Designing a minibinder against a Thalassospira Lrp/AsnC family regulator

The target sequence, from a Thalassospira transcriptional regulator of the Lrp/AsnC family: MIVKTVAVVDPALVGRPLKAVINLEFHRHGNQYRQDFITKTRQLAAVRQCYIVTGEVTGVLILHMQDMAEYTALCETLFDADENIVWYRTYIVTETLKDEAVIGV

The starting minibinder, 86 residues long: MSEEDIRELRKFLRKRIDPEIIARFDDDILRRLLRLAEDGNYADAARLLREASGGKISDSYIYLHAFDLLAYAERVRRRRAAAANQ

The two are predicted to dock like this:
């Protein structure tokens, strides 16, 4: 049974060629302390994936953006304004070696 | 350039740059960085960032920080202009 059909499109063809990985750390842990952050990431189309992870960072985001101007505005809104974010590090993607949207069967 | 301006710039940079590296940035370095960013001088801002960080930041990340710094200076300029109209 097919529940839903989706198209997998090249972000560059829809005007979002700038891809970045963000690593960040929160001051306080637990979802009760980051509700504003969660809400914003769910509303921003540029935020493609957002994970809470183990290790030396707390979270990882995958961003698809039009250009560096969108990147700057997103940083201001999502990271700079959030008092619960200690630091974040941006890694601009220069090459994508693999990116699969569907489960291989 | 006020002590508050320097304090705010330090907060901005601390979210982006390792604390051990930021500890190298005294107030004079921060004033020079902010002035270069306000003038739109991307190349000299990047050069000063690399020099002040003691070579501890990769070149590609230096240029990202210089871009962020220029964007910061423009944001501050816009904020000051909005406050002056109130």

The site on the target combines a helical face (M68, Y71, T72, C75, E76, F79, D80), loop residues D82 and I85, and a strand running from V86 to Y91. Nothing here has been tested at the bench, and structures and outcomes alike come from computation. Each round makes substitutions in the best binder so far, called the incumbent, and compares the variant with it.

1. What does R16G do in the binder's first helix? Result: The variant scores far below the starting design. R16 forms a salt bridge with target D80 and both hydrogen-bonds to and rests against target Y88. Glycine has no side chain for these jobs and tends to loosen helices, which may be why the variant cannot be placed reliably on the target.

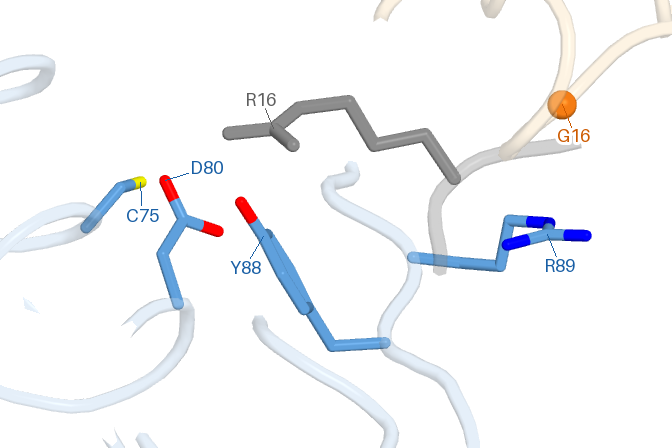
R16G is shown near target C75, D80, Y88 and R89, with the old side chain in gray, the new residue in orange and the target's residues in blue. Each close-up shows one of several predicted models, with close polar atoms joined by dashes; the text goes by what most predictions agree on, which may be fewer bonds.

2. How do L64Y and A71V fare together in helix 5? Result: The calculation strongly disfavors them. Binder L64 lies against target T90, and binder A71 against target T72, but the variant has no dependable binding position. Both replacements are larger, so crowding is plausible, though neither can be blamed individually.

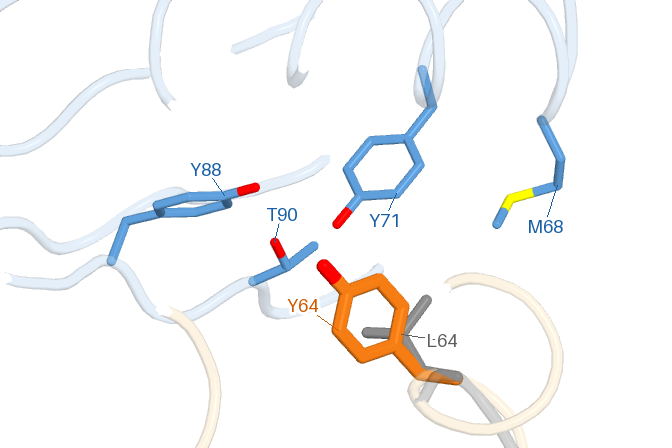
L64Y is overlaid on the earlier design's pose, beside target M68, Y71, Y88 and T90.

3. What follows from pairing K15N with Y61E? Result: The pair scores far below the incumbent. K15, in binder helix 1, hydrogen-bonds to the target backbone at F79, D80, D82 and I85, while Y61, in helix 5, bonds to the backbone of target T90. The variant's placement is uncertain. Lysine's charged tip suits a cluster of backbone oxygens that asparagine probably cannot reach, although the new glutamate may also contribute.

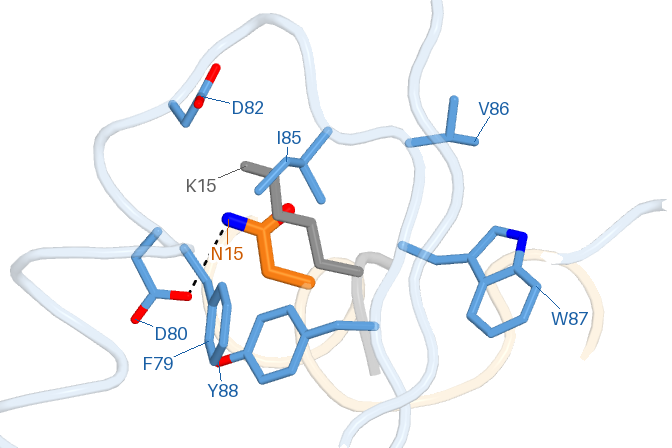
K15N appears with target F79, D80, D82 and I85 through Y88.

4. What happens with an aromatic side chain, R16Y? Result: It is heavily disfavored, and no reliable complex emerges. Tyrosine could in principle pack and hydrogen-bond as arginine does at target Y88, but it has no positive charge to pair with target D80. Its rigid ring may also fit poorly.

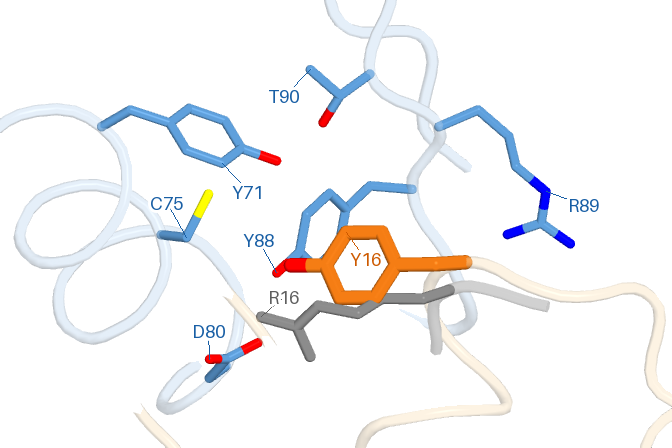
R16Y is superimposed on the earlier pose, among target residues including C75, D80 and Y88.

5. How does the binder respond to D18F with D44E? Result: This variant scores above the starting design and becomes the incumbent, carrying both substitutions forward. In a binder loop, D18 only grazes target R89, whereas F18 packs against it. An aromatic ring suits arginine's flat, charged group and long stem. Position 44, in binder helix 4, has no persistent target contact before or after, so F18 offers the more visible explanation, but the effects are not separated.

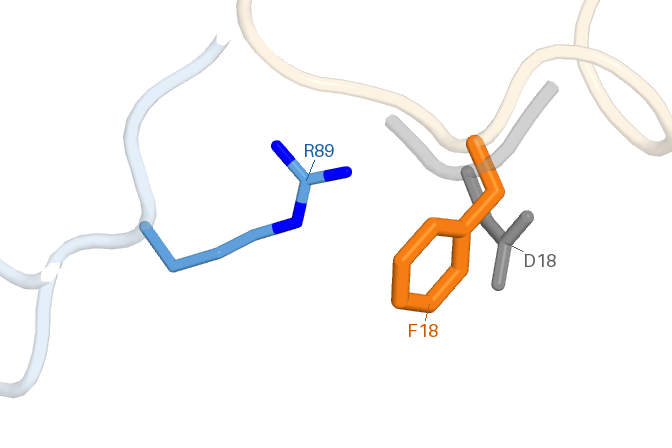
D18F is shown beside target R89.

6. Does Y72H, in helix 5, make a difference? Result: It scores far below the new incumbent. Neither side chain holds a steady contact with the target, yet the incumbent's salt bridge from binder R78 to target E76 disappears. Direct contacts do not explain this; the tyrosine may help position its helix.

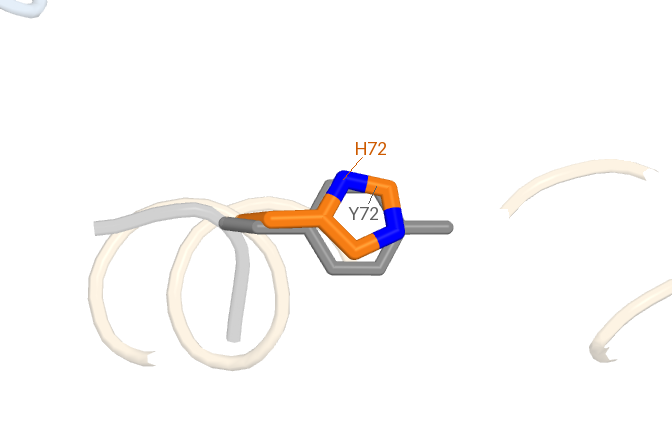
Y72H is shown with no target residue near enough to draw.

7. What comes of F18P together with D68N? Result: The calculation disfavors the pair by a wide margin. In the incumbent, F18 leans on target R89 and D68, in helix 5, just brushes target Y71. The variant has no trustworthy docking geometry. Proline removes the aromatic ring and constrains the loop, while asparagine removes a charge, and either could matter.

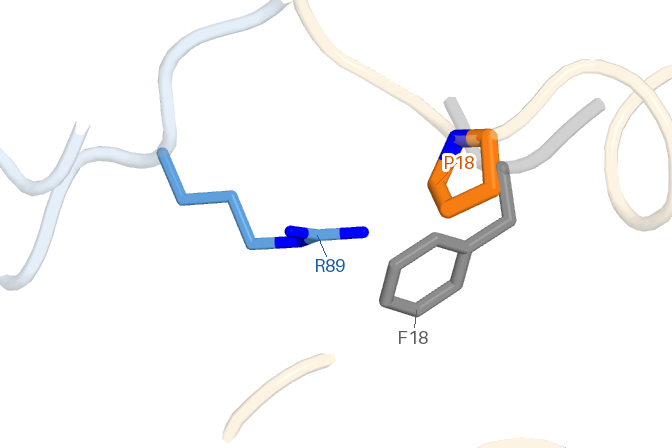
F18P is drawn next to target R89.

8. Where do R16N and F18T leave the design? Result: It scores far below the incumbent, with its position on the target unresolved. Short polar side chains replace both the arginine that reaches target D80 and Y88 and the ring that meets target R89. Lost reach, charge and packing surface are all plausible causes.

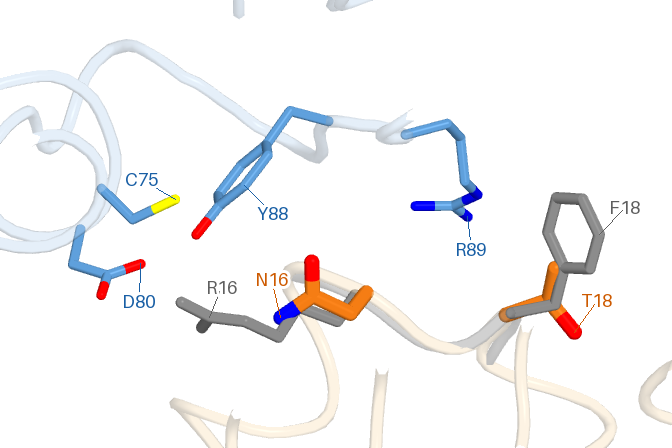
R16N and F18T are laid over the earlier pose, with target C75, D80, Y88 and R89.

9. What is the effect of K11A with F67R? Result: The combination is strongly disfavored. In helix 1, alanine gives up the salt bridge from binder K11 to target E83. In helix 5, F67 covers target M68 and T72, while R67 keeps only M68. A charged side chain probably suits that patch less well than a hydrophobic ring, but the cost could come from either helix.

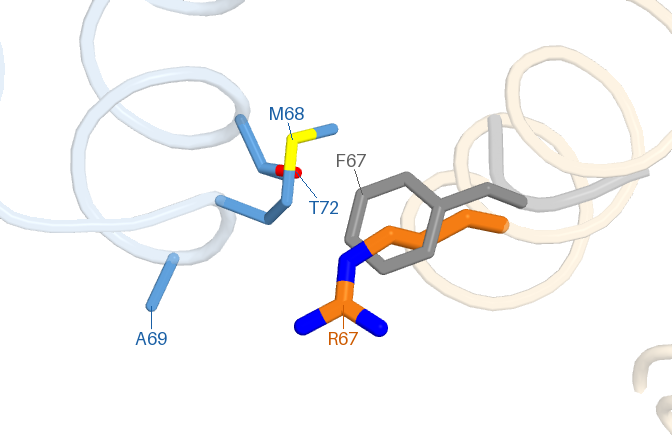
F67R appears alongside target M68, A69 and T72.

10. How do the neighboring substitutions K15H and R16Q perform? Result: They score far below the incumbent, and the model finds no convincing arrangement of the complex. The original residues engage the target backbone around D82, the charge of target D80 and the ring of target Y88. Histidine and glutamine can form hydrogen bonds, but they are shorter and largely neutral, which likely makes them poor substitutes here.

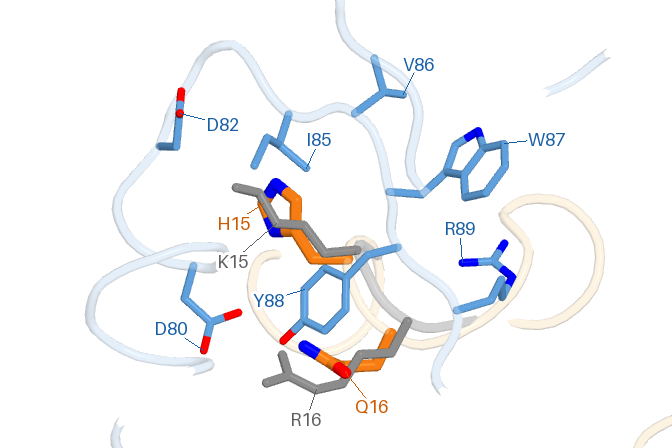
K15H and R16Q are overlaid on the earlier pose, near target D80, D82 and I85 through R89.

11. What if K15R is combined with A71Q? Result: The calculation heavily disfavors this variant and cannot place it with confidence. Arginine keeps the positive charge, but its broad tip may not fit the target backbone groups that surround lysine's compact one. Glutamine adds bulk where binder A71 meets target T72. Either change could account for the drop.

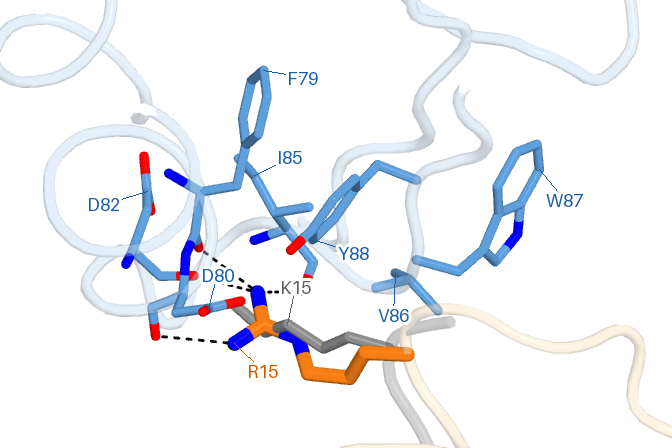
K15R is shown with target F79, D80, D82 and I85 through Y88.

12. How does R78H, farther along helix 5, compare? Result: It scores far below the incumbent. Binder R78 forms a salt bridge with target E76, whereas H78 makes no lasting target contact. Histidine appears to lack the length and dependable charge to serve this acidic residue.

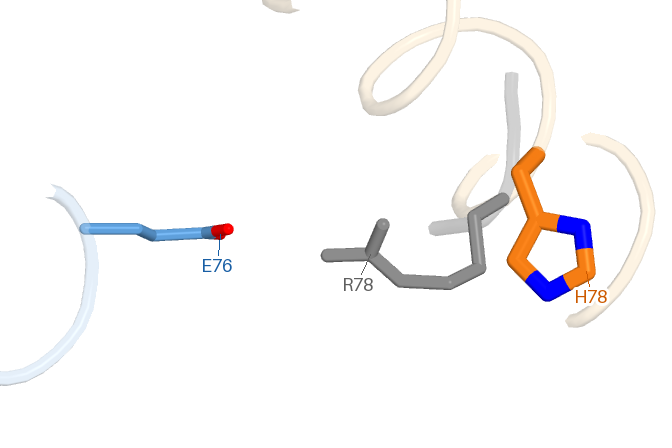
R78H is drawn with target E76.

13. What does D68Q do by itself? Result: The substitution is strongly disfavored. Binder D68 hardly meets target Y71, and Q68 does pack against it. However, binder A71 loses its contact with target T72, and binder R78 its salt bridge with target E76. The longer, neutral side chain may shift helix 5, gaining a local contact at the expense of others.

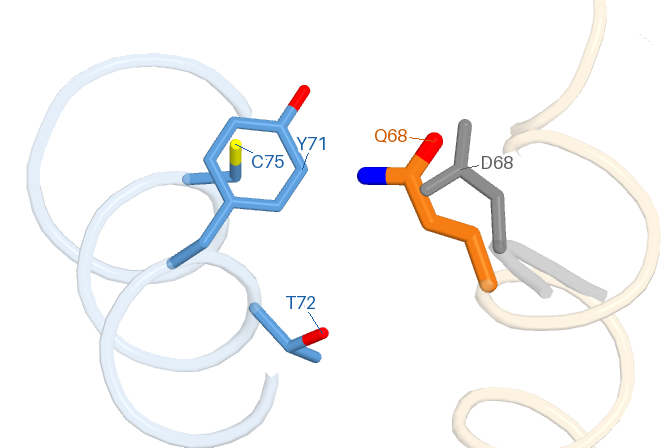
D68Q appears near target Y71, T72 and C75.

14. How does a small hydrophobic residue fare, in R78V? Result: This variant scores far below the incumbent. As with histidine, the salt bridge to target E76 goes and no steady contact replaces it. Two chemically different replacements giving the same outcome suggest that a long, positive side chain is what counts here.

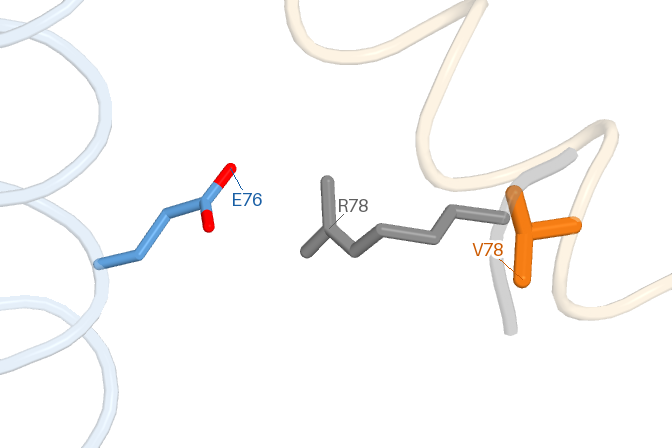
R78V is shown alongside target E76.

15. What happens when Y61D accompanies R75I? Result: The pair is disfavored by a large margin and yields no reliable binding mode. Binder Y61 lies against target R89 and T90, and binder R75 forms salt bridges with target E76 and D80. Isoleucine cannot pair with those acids, and aspartate cannot donate a hydrogen bond as tyrosine can. Their separate costs are unknown.

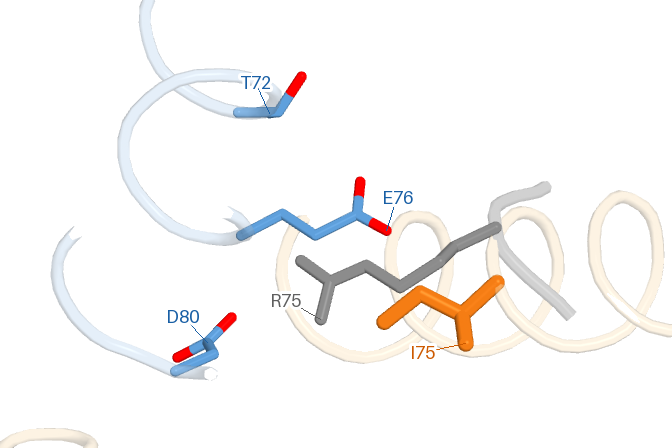
R75I is superimposed on the earlier pose, with target T72, E76 and D80.

16. What does a larger ring bring, in Y61W? Result: The variant scores about level with the incumbent, which is retained. Y61 packs against target R89 and T90 and hydrogen-bonds to the T90 backbone, while W61 has no persistent target contact. The lost contacts do not explain the tie, which suggests that tyrosine brings little net benefit here.

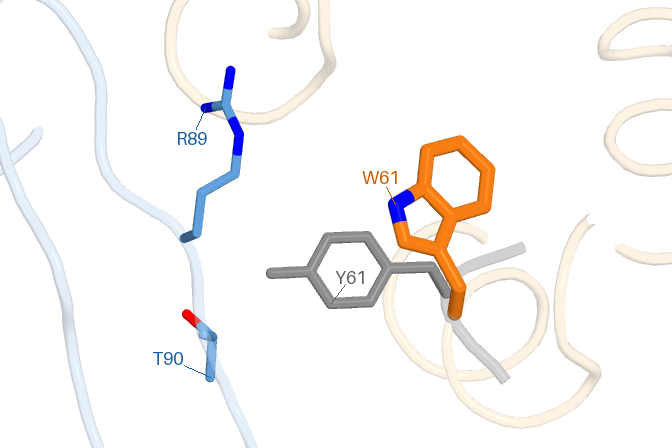
Y61W is drawn beside target R89 and T90.

17. How do F67W and R75H work as a pair? Result: Together they score far below the incumbent. W67 keeps phenylalanine's contact with target M68 but loses target T72. H75 only skims target E76, without arginine's salt bridges to E76 and D80, and the bridge from binder R78 to target E76 also goes. Weaker charge pairing is a likely contributor, though the bulkier ring may share the cost.

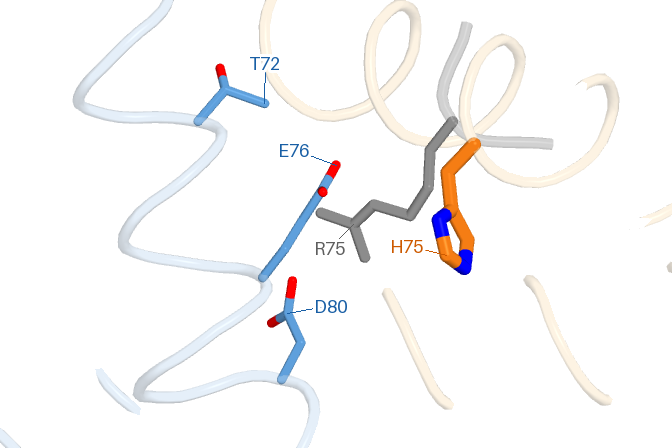
R75H appears with target T72, E76 and D80.

18. What is the outcome of R16V? Result: The calculation strongly disfavors it. Valine still touches target Y88, and binder F12 gains a contact with target D80, but arginine's salt bridge to D80 and hydrogen bond to Y88 are gone. Packing alone apparently cannot replace those polar interactions.

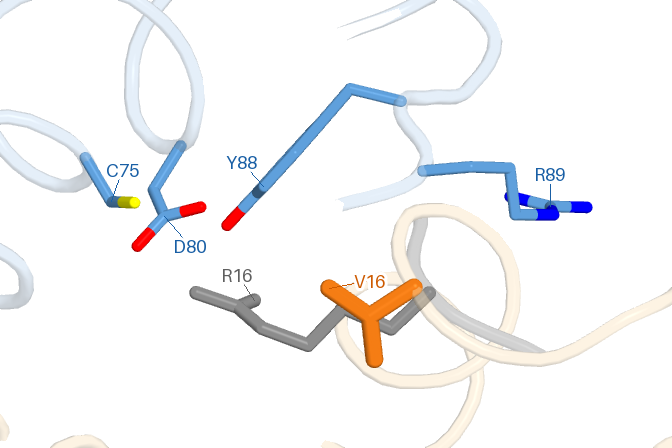
R16V is shown among target C75, D80, Y88 and R89.

19. How does a flexible amide compare with a ring, in Y61Q? Result: The substitution is favored by the calculation, and the variant becomes the incumbent. Q61 preserves the hydrogen bond to the backbone of target T90 while shedding tyrosine's packing against target R89 and T90. Glutamine may satisfy the strand's backbone with less bulk to accommodate, an inference consistent with that packing proving dispensable in Y61W.

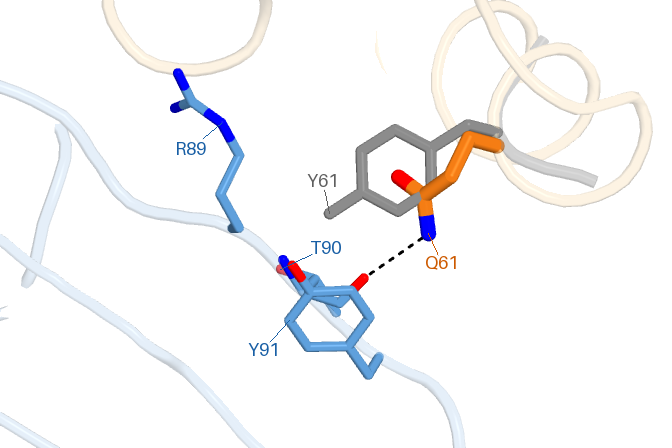
Y61Q is drawn with target R89, T90 and Y91.

The best design overall carries D18F, D44E and Y61Q, scores far above the starting design and has a confidently predicted interface.

Its sequence: MSEEDIRELRKFLRKRIFPEIIARFDDDILRRLLRLAEDGNYAEAARLLREASGGKISDSQIYLHAFDLLAYAERVRRRRAAAANQ

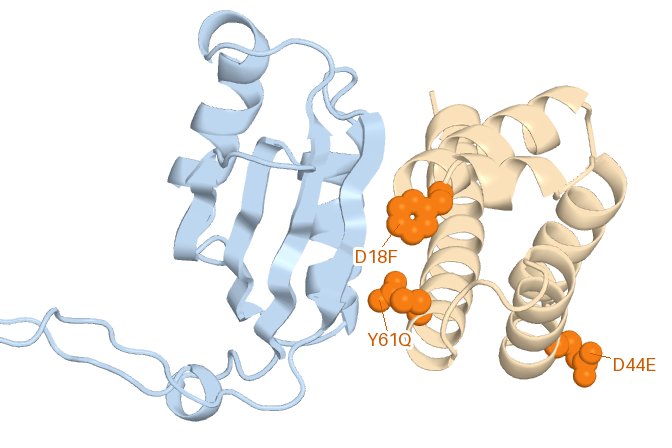
The whole final complex shows the target in pale blue and the binder in pale orange, with the side chains changed by D18F, D44E and Y61Q as orange spheres.

What does this target want from a binder? The predictions favor long, positive side chains on both contacting helices. In binder helix 1, K15 hydrogen-bonds to the target backbone at F79, D80, D82 and I85, and its own backbone bonds to target Y88 and R89. Binder R16 links target D80 and Y88. In helix 5, binder R75, R78 and R79 all pair with target E76, and R75 also reaches target D80. The evidence is clearest for R16 and R78, where single substitutions sharply reduce predicted binding. K15 and R75 change only alongside other residues, and R79 is untested.

Around these charges, the predictions favor closely fitted packing: binder F18 on target R89, binder L64 on target T90, binder F67 across target M68 and T72, and the binder's small A71 against target T72. Support for these choices comes from paired substitutions, including the arrival of F18 with E44, so individual contributions remain uncertain. At binder position 61, a glutamine that hydrogen-bonds to the target strand is the best of the residues tried.

The calculations argue against shortening or neutralizing the basic side chains and, less directly, against enlarging the packing residues of helix 5. They also counsel care at binder D68 and Y72, which touch the target little or not at all, yet whose replacement costs contacts farther along the helix. A new contact is not enough by itself to improve predicted binding, so each substitution needs to be judged across the whole interface.